Target, a GNAT family N-acetyltransferase from Bacillaceae: MIITGQELTLRAVTKKDAELLLEQPEKYAEQHGLTLPERWPHVHLNIHLPFYHELLQRDIRNQGYGPWVITIDTSIAGDITVQSIPNDKGEIWIGYYIEPGERNKGVASKAIKYLSNWAISQSDITRIYAECDHSNVSSVKALQNAGYLLHHRFKGLDVYSYS

Starting minibinder: KKKELIKELQKLLKKILKQAKENPDDWDEDEEEEFDDEFEDLIKEFIKVEVKEEKEYGKDDDDADDDDVEEEVKHALRQVRRQFRRLLRRN

Modelled complex:
């Protein structure tokens, strides 16, 4: 499953992709014709992948309710993750990581917007949350530029939402 | 070193999911808190390795300190709890 925008592509991680990323990320990059960044996957993706792989083992239709690789041409620019399948109210959370060399170029806001539009088009998703530290100005701007609105503050964090 | 930490995380997840599937009525808040502590230890090690590698590459000033690591750990734990709770409840 691939979401193609004008300047970037989101590539949903498949079950096979998750297995490669956990064990052989260089082979993942080779099989997709991508350049592997020296320190990618980053820690948060490595932590999500085992849970996502289990979710896909239970039902392959859960593909997309997990990490997506952000690519620009053949470069991996980062990743953006649906952090779980929706709860009973249709709510999900997202998080993202942008490679340092791709920061401050609008990549985050575009990735957030493309993924959010895909997610809201799913019949079981009604609202998307993202949290960020109030002092993280670039994340706040990326969420606002993607159409997110401040929803509430929780334990010193700002929670933004999209519906 | 990251590969070793990933293997430990996979083992912990498999252990917890096996115990939860075999004894669905025995899983309670006390056992969930115990497994959260084990995840926290592994995530702290991951983030310490990540911070060390960023300093080695000379990124940013020398601003990465213990407060930054602790905030990153808290963020990662909230994400893990969201995924874990969905795995336990989705039949």

All structures and binding effects here are computed estimates that experiments would need to confirm.

## I43V and R82W

Should the variant with I43V and R82W bind worse than the starting design? Yes, it is predicted to bind worse.

On helix 2, Val43 keeps isoleucine's contact with target Ile47. On helix 3, Arg82 forms a salt bridge with target Glu131, hydrogen-bonds to target Gln83 and leans on target Trp93. Tryptophan trades all this for contact with target Ser84. That probably explains the drop, though neither change is tested alone. The starting design remains the incumbent, the best so far.

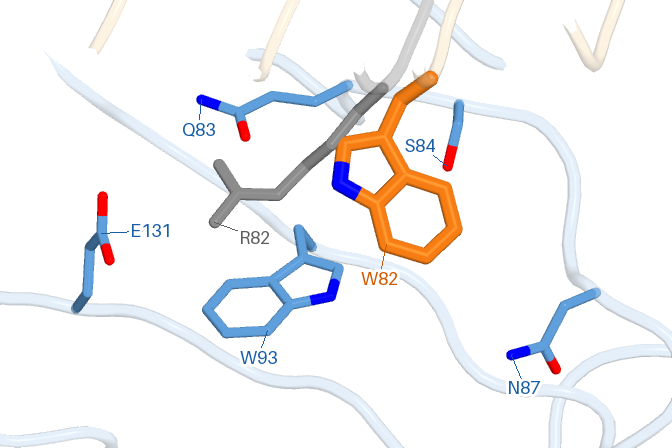
R82W, with the old side chain in gray, the new one in orange and target Gln83, Ser84, Asn87, Trp93 and Glu131 in blue. In every panel, a dashed line is a polar contact in that particular model; the text follows the consensus of the predictions, so the two can differ.

## L13K

Does L13K weaken or strengthen binding? Neither: predicted binding is about steady.

Leu13, on helix 1, rests against target Pro50 and Phe51, and so does lysine. Its long hydrocarbon stem may stand in for leucine. The incumbent stays.

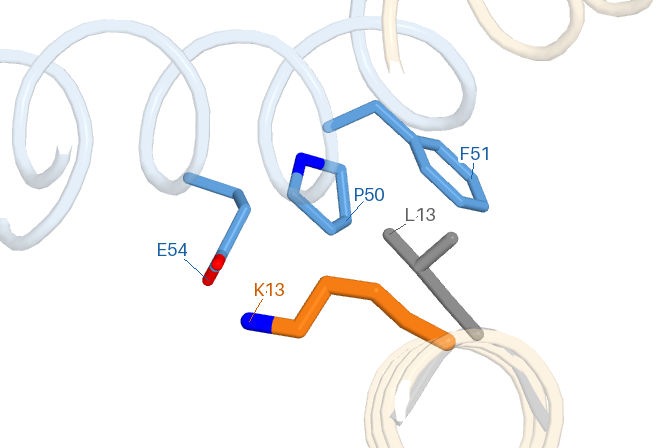
L13K beside target Pro50, Phe51 and Glu54.

## I6M and Q10M

Does the variant with I6M and Q10M outperform the incumbent? No, they are predicted to perform alike.

On helix 1, Ile6 touches target Asn46, and Met6 also reaches the target's Leu22 and Pro50. Replacing Gln10, however, gives up target Leu22 while keeping Pro50. The packing seems mostly redistributed, and neither change is kept.

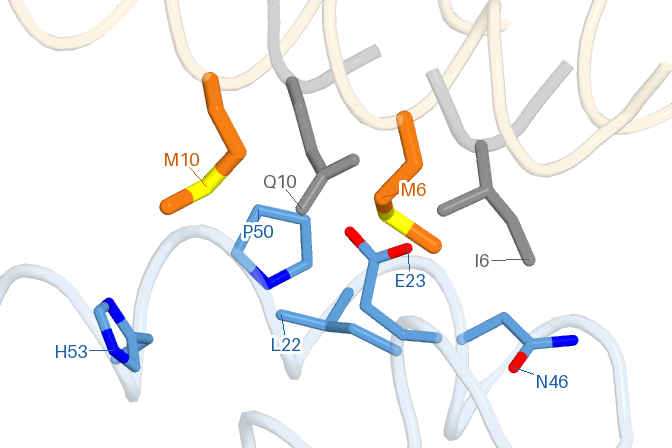
I6M and Q10M near target Leu22, Asn46 and Pro50.

## H75K and Q83S

Up, down or flat: where does binding go after H75K and Q83S? Up, by the prediction.

Both sit on helix 3. His75 lies against target Glu131, whereas Lys75 meets target His44. Ser83 preserves glutamine's hydrogen bond to target His48 and its contact with target Phe51, and now hydrogen-bonds to the backbone of the target's Gln83. A short hydroxyl side chain may fit this spot more neatly, but either change could be responsible. Both enter the incumbent.

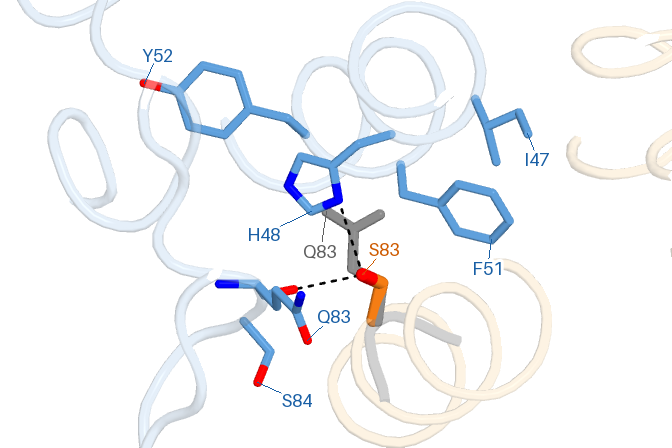
Binder change Q83S among target His48, Phe51 and Gln83.

## A76Y

Should we expect A76Y to bind worse than the incumbent? Yes, its computed binding is weaker.

Ala76, on helix 3, only grazes target His44 and Ile47. Tyrosine presses against that histidine, but the binder shifts: its Leu9 leaves target Pro50 and its Phe39 leaves target Phe51, while other contacts form. The ring probably needs more room than the original pose allows. Alanine stays.

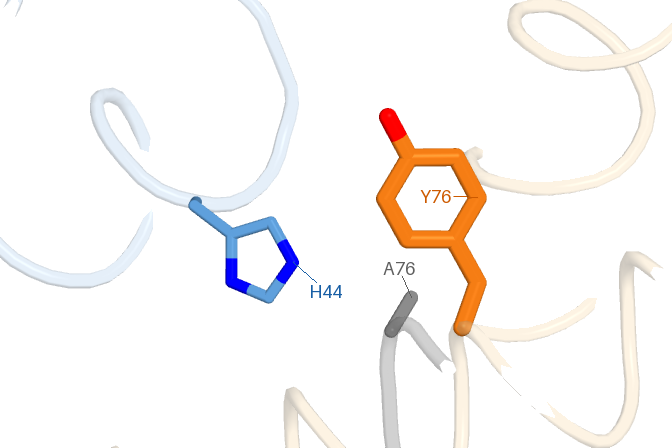
A76Y beside target His44, with the old binder laid onto the new pose.

## E50K and S83G

Do E50K and S83G together strengthen or weaken binding? They weaken predicted binding sharply.

On helix 2, position 50 touches target Val43 either way, though lysine brings positive charge into the neighborhood of target Arg39. Gly83 loses serine's hydrogen bonds to the target's His48 and Gln83, along with its hold on target Phe51. Glycine also tends to destabilize helices. Both changes could hurt, and both are dropped.

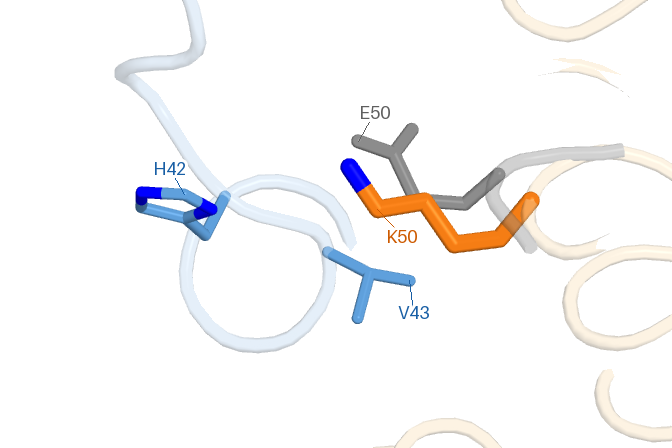
E50K near target His42 and Val43, with the old binder superimposed on the new pose.

## V80S

Does V80S outperform the incumbent at binding? Yes, it is predicted to do better.

Valine and serine both touch target Phe51 from helix 3, so the local contacts don't explain the gain. Elsewhere, binder Arg86 and Arg89 gain backbone hydrogen bonds to target Arg58, and binder Leu13 reaches target Glu54. Perhaps the smaller side chain lets the helix settle differently. V80S is carried forward.

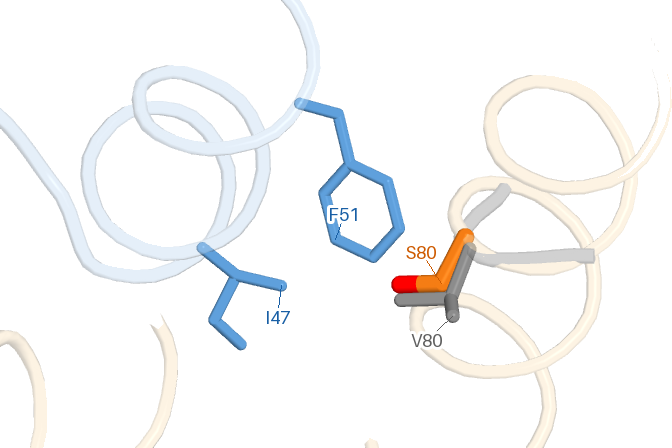
V80S next to target Ile47 and Phe51.

## L17D

Is binding up, down or flat after L17D? Far down, in the prediction.

Leu17, on helix 1, lies against target Glu54. Aspartate makes a salt bridge to target Arg58, but also puts negative charge beside that glutamate. Along the same helix, Lys3, Ile6 and Leu9 lose contacts. Repulsion and lost packing likely outweigh the new bridge, and leucine stays.

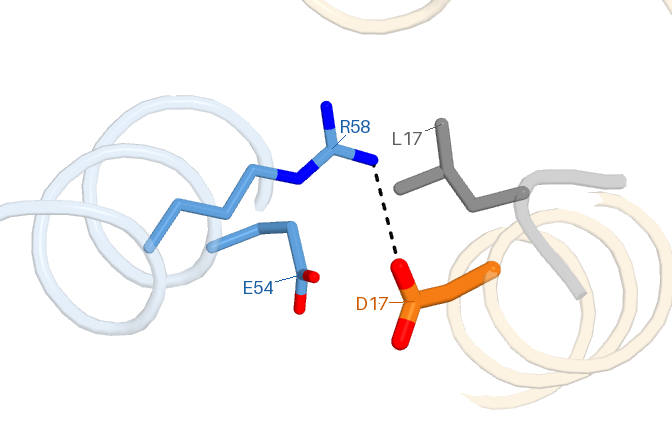
L17D with target Glu54 and Arg58.

## A76H and R86E

Should the variant with A76H and R86E bind less well than the incumbent? Yes, it is expected to fall behind.

His76 makes fuller contact than alanine with target His44 and Ile47, but nearby binder Glu72 loses its hydrogen bond to His44. Farther along helix 3, Glu86 still touches the target's Ser84, Ile85 and Asn87, yet lacks Arg86's backbone hydrogen bond to target Arg58. Crowding at 76 or negative charge near target Asp88 could be the cause. Neither change is kept.

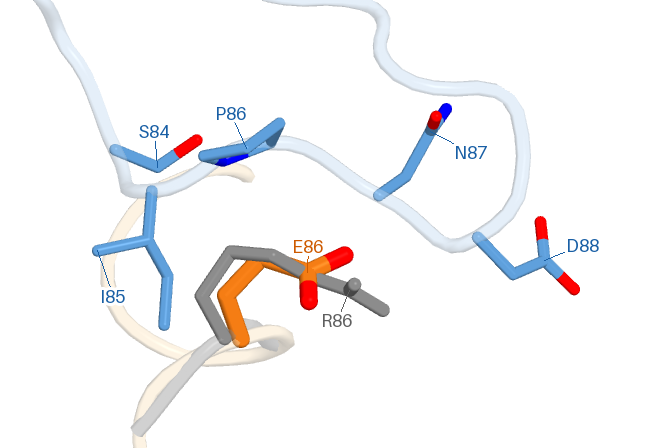
R86E along the target loop from Ser84 to Asp88.

## K3I

Does K3I weaken binding or strengthen it? It weakens modelled binding.

Near the start of helix 1, Lys3 donates a hydrogen bond to the backbone of target Glu23. Isoleucine's side chain has no donor and hardly reaches that residue, which plausibly frees this end of the helix. Salt bridges from binder Glu50 and Glu53 to target Arg39 also disappear. The incumbent keeps lysine.

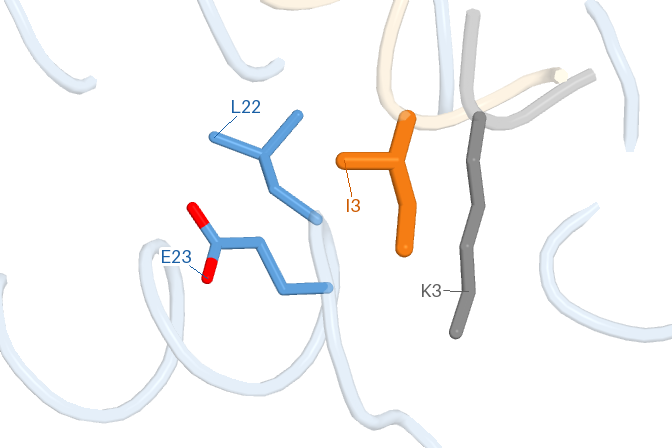
K3I beside target Leu22 and Glu23.

## E54A

Does the binder's E54A variant beat the incumbent? No, it is predicted to underperform badly.

The binder's Glu54, on helix 2, only brushes target Arg39 and His42, and alanine makes no lasting contact. Such a small local loss hardly explains the result. Longer-range attraction to the arginine may help position the binder, since its Ile6, Leu9 and Gln10 also lose packing. Glutamate stays.

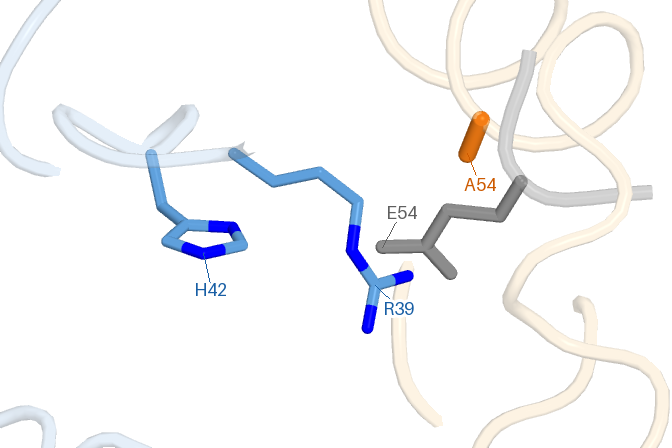
Binder change E54A near target Arg39 and His42.

## L13M

Does binding rise, fall or hold after L13M? It falls steeply in the prediction.

Methionine keeps leucine's contacts with target Pro50 and Phe51 but misses target Glu54. Binder Lys3, Lys75 and Arg86 lose interactions too. Lysine is tolerated here in the starting design, so a strict need for leucine is unlikely. The current interface may be more sensitive, but the size of the drop is unexplained. Leu13 remains.

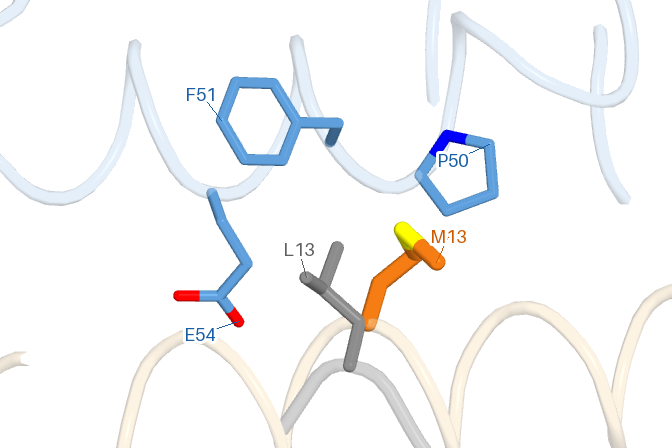
L13M against target Pro50, Phe51 and Glu54.

## E53V

Should E53V bind worse than the incumbent? Yes, it is predicted to bind far worse.

Glu53, on helix 2, forms a salt bridge with target Arg39. Uncharged valine scarcely reaches the arginine, and binder Glu50 loses its own bridge to it. Weaker charge pairing, perhaps compounded by valine's poor fit in helices, is a reasonable explanation. The change is discarded.

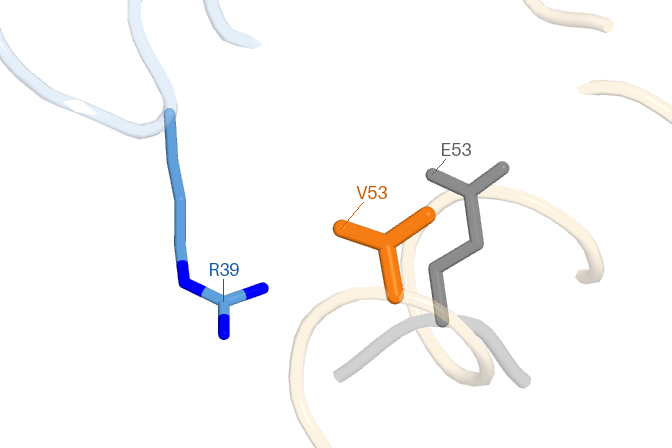
E53V beside target Arg39.

## F46M

Is binding weakened or strengthened by F46M? Strengthened, according to the prediction.

Phe46, on helix 2, covers the target's Val43, Asn46 and Ile47. Methionine keeps Asn46 and Ile47, while the binder's own Ile47 picks up target Val43. Binder Glu50 now meets target His42 and binder Glu54 meets target Arg39, although binder Glu53 loses its salt bridge. A slimmer, flexible side chain may let the helix seat better. F46M joins the incumbent.

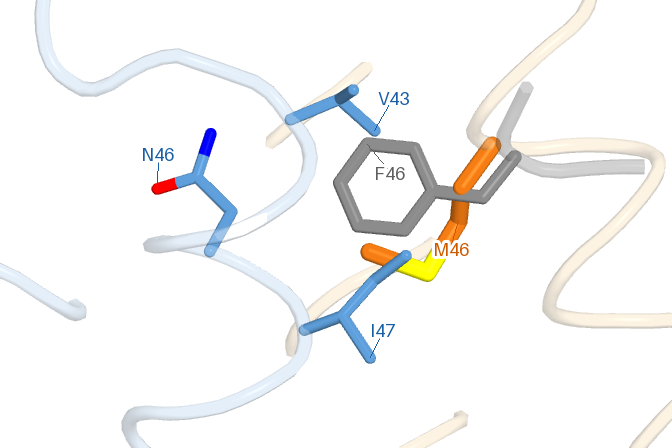
F46M against target Val43, Asn46 and Ile47.

## A76Y in a new background

With Ser80 and Met46 now in the binder, does A76Y outperform the incumbent? No, its predicted binding is far weaker.

Alanine sits just at the edge of target His44 and Ile47, and this time tyrosine finds no stable partner. The pose moves again, bringing binder Arg78 to target Lys155 and separating binder Gln10 from target Leu22. The repeated shift suggests that the ring is too bulky here. The incumbent stands.

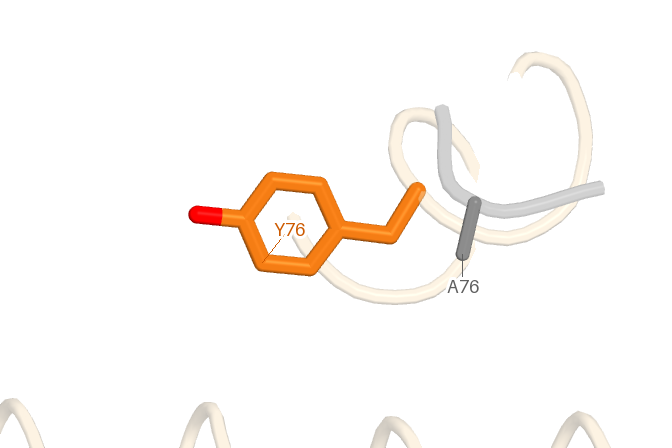
A76Y with the old binder laid onto the new pose and no target residue close enough to draw.

## What the predictions favor

The best design overall carries F46M, H75K, V80S and Q83S. It is predicted to bind far better than the start, with a confidently modelled interface.

Final sequence: KKKELIKELQKLLKKILKQAKENPDDWDEDEEEEFDDEFEDLIKEMIKVEVKEEKEYGKDDDDADDDDVEEEVKKALRQSRRSFRRLLRRN

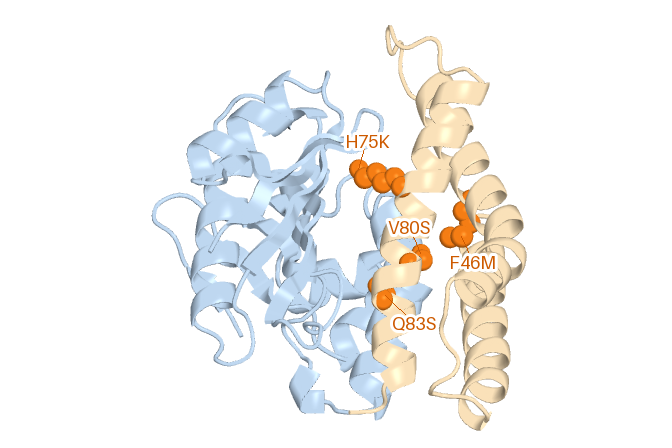
The final complex, with the target in pale blue, the binder in pale orange and the changed side chains as orange spheres.

The predictions favor a largely hydrophobic face against the target's Ile47, Pro50 and Phe51, supplied by binder Leu9, Leu13, Phe35, Phe39, Ile43, Met46, Phe84 and Leu87. Bigger is not always better: methionine beats phenylalanine at 46, and helix 3 does well with small residues at Ala76, Ser80 and Ser83, though Ser83's benefit cannot be separated from Lys75's.

Around that face, they favor matched polar side chains. Binder glutamates at 50, 53 and 54 lie near target Arg39, binder Arg78 and Arg82 pair with target Glu131, and binder Arg86 lines the target loop around Ser84. Binder Lys3 offers a hydrogen bond to the target backbone.

The changes to avoid, by these predictions, are tyrosine at binder position 76, aspartate at 17, methionine at 13 and nonpolar replacements at 3, 53 or 54. Removing Arg82 or Arg86, reversing the charge at 50, and placing histidine at 76 or glycine at 83 also look unfavorable, though that evidence comes only from paired changes.